The target is an acetyltransferase from Streptomycetaceae.

Target sequence: MTAVSKRVPAAITTERLVLRLFGPGDADDRYAYQSLPEVARYLYRPPLTREACAESIAARAGGTDWRADGDSLLLAVCRADEPGVMGEVVLTLRSAHARQAEIGWVFNPRYAGQGYATEAASALISLAFGQLDAHRVFARLDVLNTASVRVCERLGMRREAHLIDNDLDGDRWGSEYVYALLAREWTG

Starting minibinder sequence: MEEYLKKILGSRGLRYLLDIIRAAKKINDSAENYYFEVDKDTRKLVVFLIDKDGKIVFKYTMYF

All structures and binding outcomes described here were computed, not measured.

The first candidate carried A24R in the binder's second helix, where Ala24 only grazed target Ala59. It came out behind the starting design in the prediction. The model could not place it reliably on the target, so the cause is uncertain, but a long, charged side chain may not fit there.

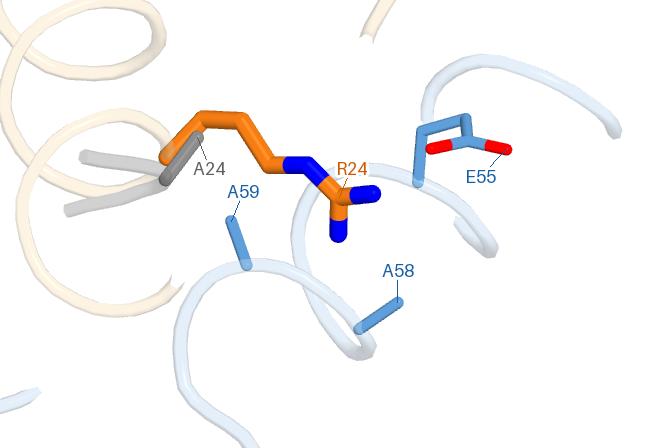
A24R near target Glu55, Ala58 and Ala59, with the old side chain in gray, the new one in orange and target residues in blue. The close-ups each come from a single predicted structure, whose polar contacts are dashed; the description keeps to bonds found in a majority of the models.

D19V/R22W/I27R changed the same helix of the starting design. Asp19 had formed a salt bridge with target Arg94, and Ile27 had rested on target Ala59. Arg22 had paired with target Asp71, lain against Asp69 and Gly70, and hydrogen-bonded to the Asp69 backbone. Predicted binding was weaker, and no dependable pose emerged. Removing two salt bridges was a plausible cost, although the three effects could not be separated.

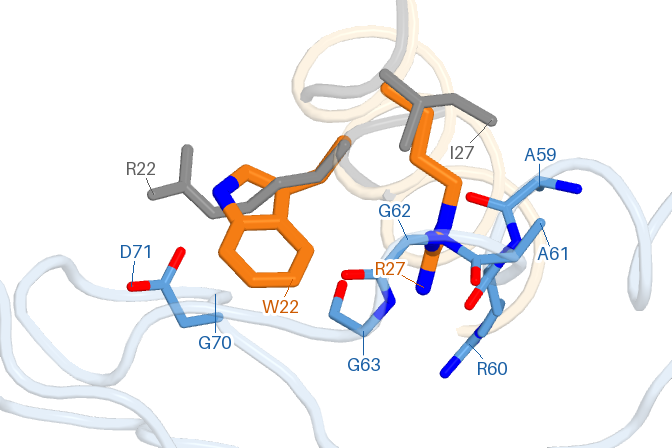
R22W and I27R laid onto the earlier pose, near target Ala59, Gly70 and Asp71.

G10S altered a binder loop, where Gly10 had no consistent contact with the target. Computed binding went up sharply, and this candidate became the working design. Ser10 hydrogen-bonded to the backbone of target Tyr44 and sat against Asp169. Elsewhere, binder Tyr16 gained contact with target Leu48, while binder Arg15 lost contact with target Arg140. The small hydroxyl probably anchored the loop, and replacing glycine may also have reduced its flexibility.

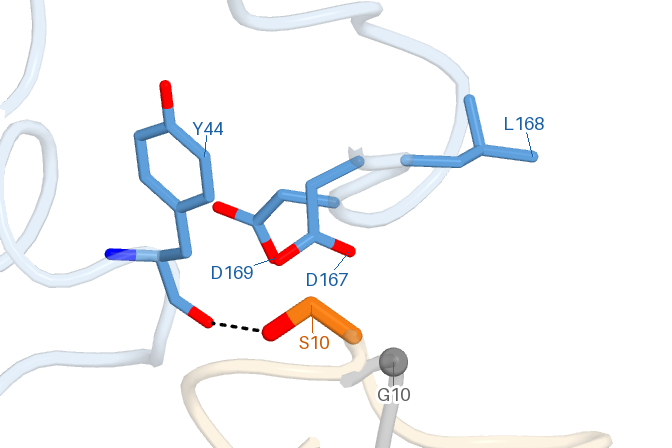
G10S beside target Tyr44, Asp167, Leu168 and Asp169.

S10E put glutamate in place of the serine that touched target Tyr44 and Asp169. This was a far poorer predicted binder than the working design, with no reliable placement. Glutamate cannot donate a hydrogen bond as a hydroxyl does, and its negative charge was probably unwelcome beside Asp169.

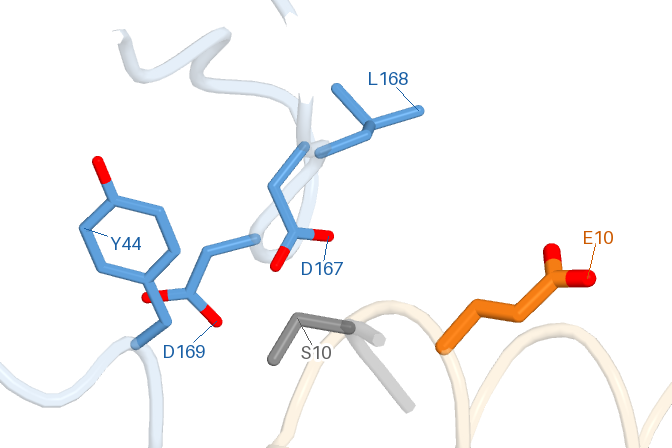
S10E laid onto the earlier pose, beside target Tyr44, Asp167 and Asp169.

Y16F/D19N/K59L spanned the binder's second helix and third strand. Tyr16 had leaned on target Arg45 and Leu48, while Asp19 and Lys59 had formed salt bridges with target Arg94 and Glu55, respectively. The candidate fell far behind in the prediction, and its position on the target was unresolved. Neutralizing both charged partners may have been responsible, though loss of the tyrosine hydroxyl could also have mattered.

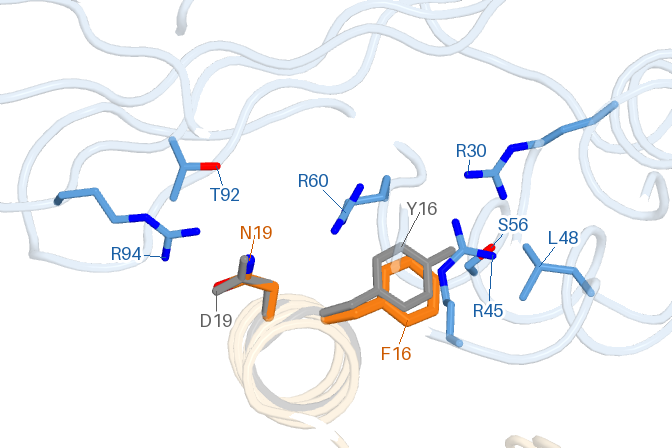
Y16F and D19N laid onto the earlier pose, near target Arg45, Leu48 and Arg94.

K59H/T61E changed two strand residues that held target Glu55, Lys59 by a salt bridge and Thr61 by backbone and side-chain hydrogen bonds. Computed binding went down. His59 hydrogen-bonded to Glu55, while Glu61 kept the backbone bond and added a hydrogen bond to target Thr49, but lay against target Glu51. Repulsion between those glutamates and the lost charge pair likely outweighed the gains, which included a salt bridge from binder Arg15 to target Glu102.

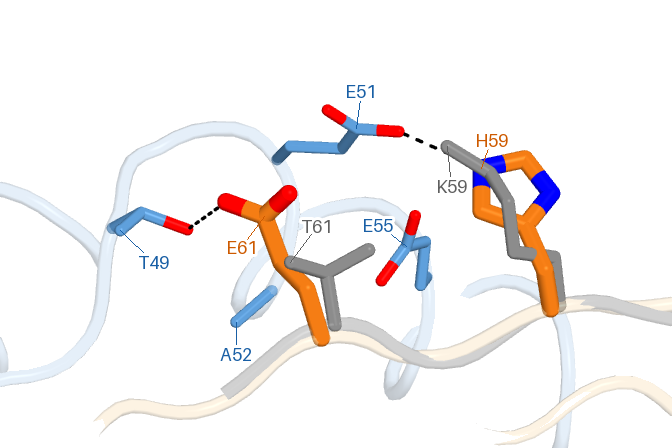
K59H/T61E facing target Thr49, Glu51, Ala52 and Glu55.

A24Y replaced the binder alanine that lightly brushed target Ala59. Predicted binding was much weaker. Tyr24 settled against Ala59, and binder Arg15 paired with target Glu102, but binder Ala23, Lys59 and Tyr60 lost their respective contacts with target Ala59, Glu55 and Ser56. Together with A24R, this suggested that a large side chain here disturbs the surrounding fit.

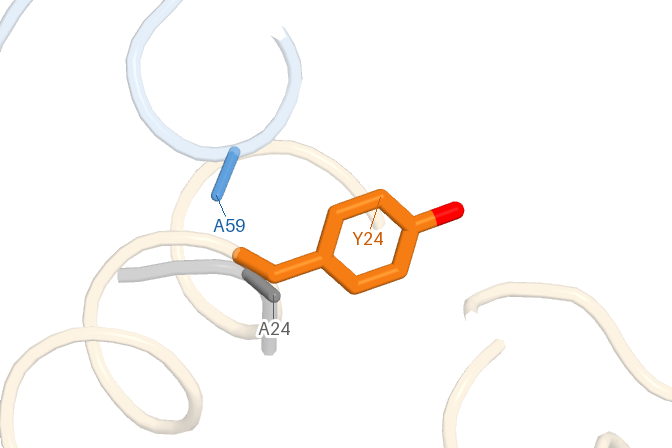
A24Y next to target Ala59.

With T61I, isoleucine replaced the binder threonine that made two hydrogen bonds to target Glu55. Computed binding dropped steeply. Ile61 made neither bond and only skimmed target Glu51 and Ala52, and binder Lys59 lost its salt bridge to Glu55. This acidic patch appeared to favor a hydroxyl over a purely hydrocarbon side chain.

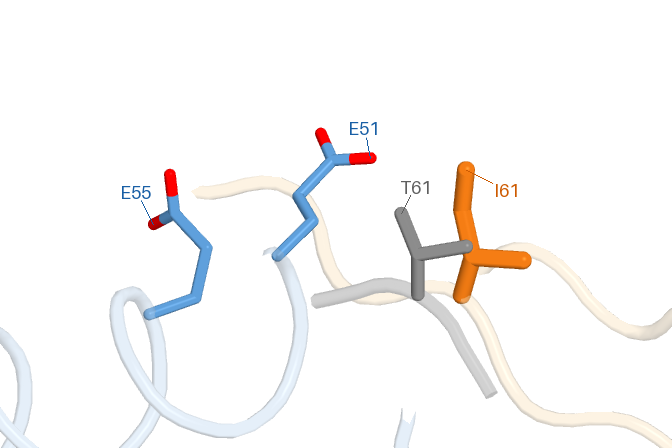
T61I facing target Glu51 and Glu55.

S10T added a methyl group to the binder residue that bonded to the target's Tyr44 backbone and touched Asp169. The candidate came out behind in the prediction. Thr10 kept both interactions and also pressed against Tyr44, while binder Arg15 and Phe58 gained contacts with target Glu102 and Ala58, respectively. The contacts did not explain the decline; a branched side chain may have suited the loop less well.

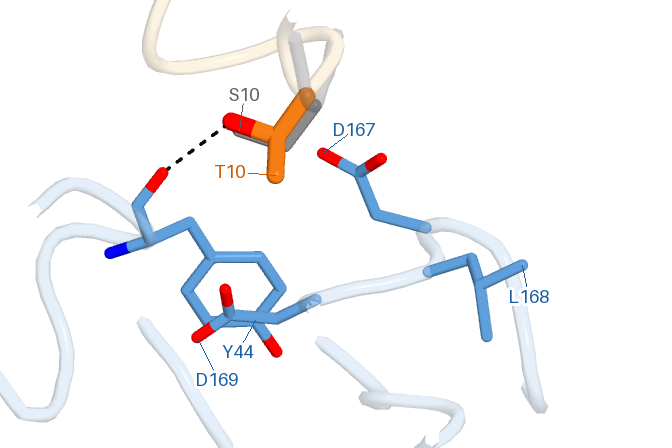
S10T beside target Tyr44, Asp167, Leu168 and Asp169.

In S10G/D19E/R22A, the mutations fell on Ser10, which met target Tyr44 and Asp169; Asp19, the partner of target Arg94; and Arg22, which engaged target Asp69, Gly70 and Asp71. The result was a much poorer predicted binder with no trustworthy pose. Reversing G10S probably contributed, as may the loss of the arginine side chain. The working design still carried G10S alone.

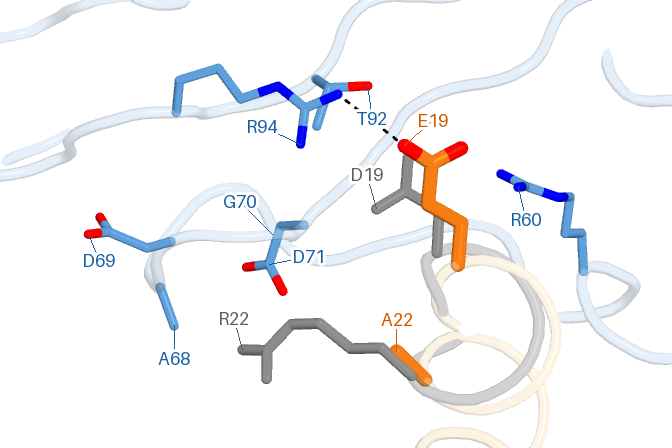
D19E and R22A near target Asp69, Gly70, Asp71 and Arg94.

R22H/I27N changed two positions on the binder's second helix. Arg22 had held target Asp71 by a salt bridge, touched Gly70 and bonded to the Asp69 backbone, while Ile27 had lain on target Ala59. Predicted binding was stronger, and both mutations joined the working design. His22 stayed against Gly70 and hydrogen-bonded to both the backbone and side chain of Asp71, and Asn27 bonded to the Ala59 backbone. Binder Phe58 gained contact with target Ala58, while binder Ala23 lost contact with Ala59. The new hydrogen bonds may have repaid the lost salt bridge, but neither mutation was tested alone.

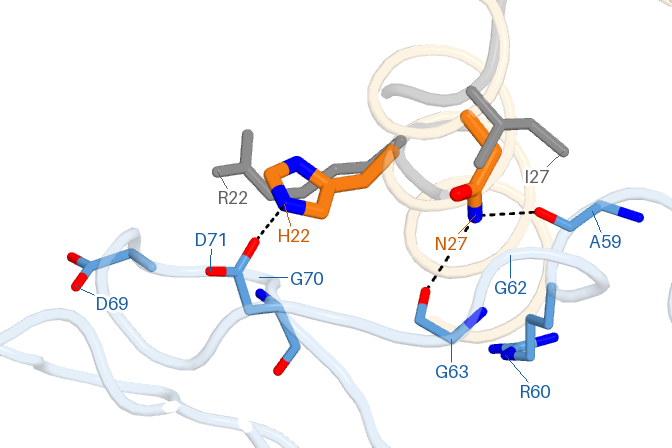
R22H/I27N near target Ala59, Asp69, Gly70 and Asp71.

S10G/I20F/Y63F involved Ser10, which contacted target Tyr44 and Asp169, along with Ile20 and Tyr63, which rested on target Ser56 and Thr49, respectively. Against the new working design, computed binding went down a long way. Each phenylalanine kept the old contact, with Phe20 also reaching target Ala59 and Phe63 target Pro46. Gly10 had no lasting contact, however, binder Arg12 switched several partners, and binder Arg15 no longer lay against target Arg94. Given the G10S result, losing the serine was the likeliest cause, though the phenylalanines were not cleared.

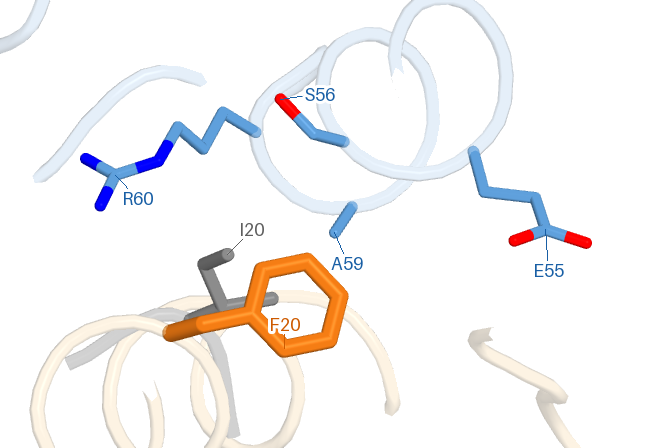
I20F near target Glu55, Ser56, Ala59 and Arg60.

Y60F removed the hydroxyl from binder Tyr60, which lay across target Ala52, Glu55 and Ser56. Predicted binding was essentially unchanged, and the mutation was not adopted. Phe60 covered the same three residues, suggesting that the ring did the work. Binder Met62 and Tyr63 gained contacts with target Arg45 and Pro46, respectively, while binder Thr61 lost its hold on target Glu51.

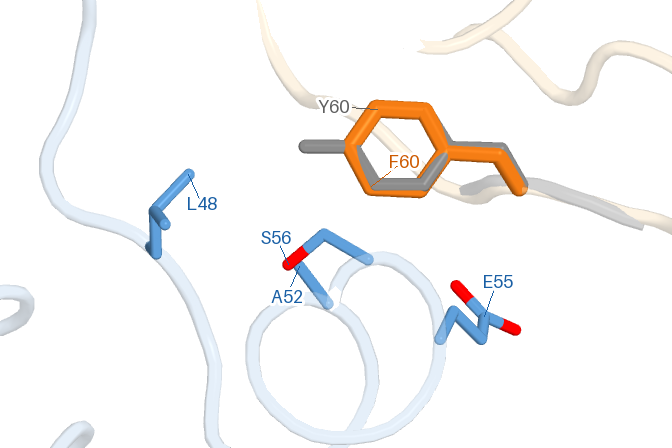
Y60F facing target Leu48, Ala52, Glu55 and Ser56.

F58V/T61Y also changed the binder's third strand. Phe58 had covered target Glu55, Ala58 and Ala59, and Thr61 had hydrogen-bonded to target Glu51 and Glu55. This candidate came out far behind in the prediction and could not be placed with confidence. Valine may have been too small to cover the patch, or tyrosine too long to put its hydroxyl where threonine's had been.

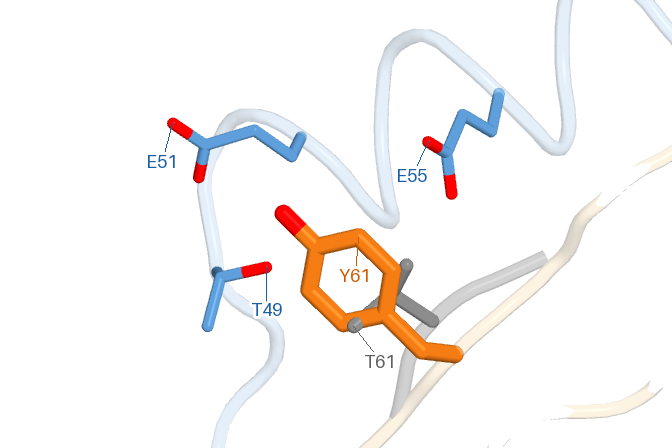
T61Y near target Thr49, Glu51 and Glu55.

Y60F/T61S/Y63L replaced three residues on that strand: Tyr60, lying on target Ala52, Glu55 and Ser56; Thr61, bonded to target Glu51 and Glu55; and Tyr63, resting on target Thr49. It was a better predicted binder and became the working design. Phe60 kept the ring's contacts, Ser61 kept the hydrogen bonds, and Leu63 touched target Pro46 as well as Thr49. Since Y60F alone had been neutral, the gain probably involved Ser61, Leu63 or the combination.

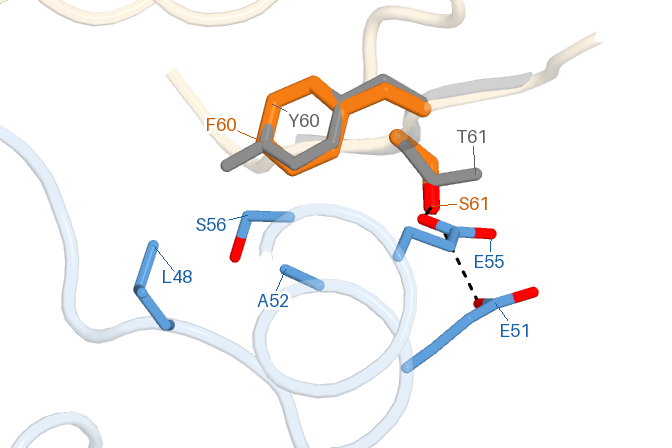
Y60F and T61S facing target Glu51, Ala52, Glu55 and Ser56.

N27Y/L63H changed Asn27, by then only in glancing contact with target Ala59 and Ala61, and Leu63, which sat on target Pro46 and Thr49. Predicted binding weakened, so the working design stood. Tyr27 lay against target Ala61 and Gly62, and binder Ala23 and Met62 gained contacts with target Ala59 and Arg45, respectively. His63 kept only Pro46, however, and binder Ser61 lost its hydrogen bond to target Glu51. A looser strand may have cost more than the added packing supplied.

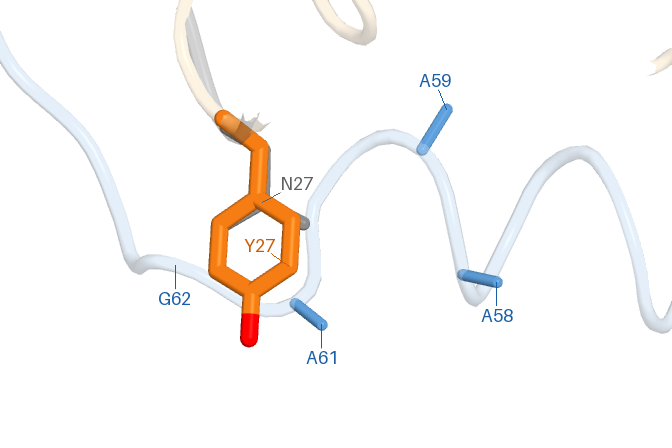
N27Y near target Ala58, Ala59, Ala61 and Gly62.

The best design overall carried G10S/R22H/I27N/Y60F/T61S/Y63L. It was a far better predicted binder than the starting design, with a confidently modelled interface.

Final sequence: MEEYLKKILSSRGLRYLLDIIHAAKKNNDSAENYYFEVDKDTRKLVVFLIDKDGKIVFKFSMLF

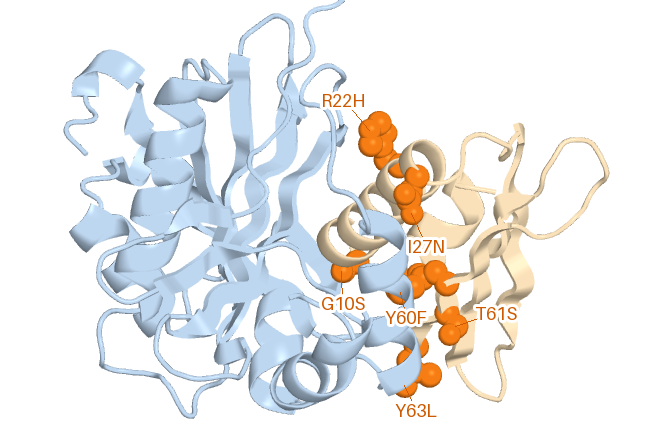
The final complex, with the target in pale blue, the binder in pale orange and side chains that differ from the start as orange spheres.

The predictions most clearly favored serine at binder position 10, bonded to the backbone of target Tyr44, over glycine, threonine or glutamate. On the second helix, they favored His22 against target Asp71, in combination with Asn27, and a small alanine at position 24 over arginine or tyrosine. The best design also kept salt bridges from binder Arg12, Asp19 and Lys26 to target Glu176, Arg94 and Asp71, respectively, and binder Tyr16 against target Arg45 and Leu48, though none of these was tested alone.

On the binder's third strand, the favored arrangement had aromatic rings at positions 58 and 60 against the target helix, leucine at 63 by target Pro46 and Thr49, and Lys59 plus a small hydroxyl side chain at 61 facing target Glu51 and Glu55. Candidates with an acidic, hydrophobic or bulky residue at position 61 were all poorer predicted binders, although only isoleucine was tried in isolation. Added packing was not favored when it came at the expense of these polar contacts.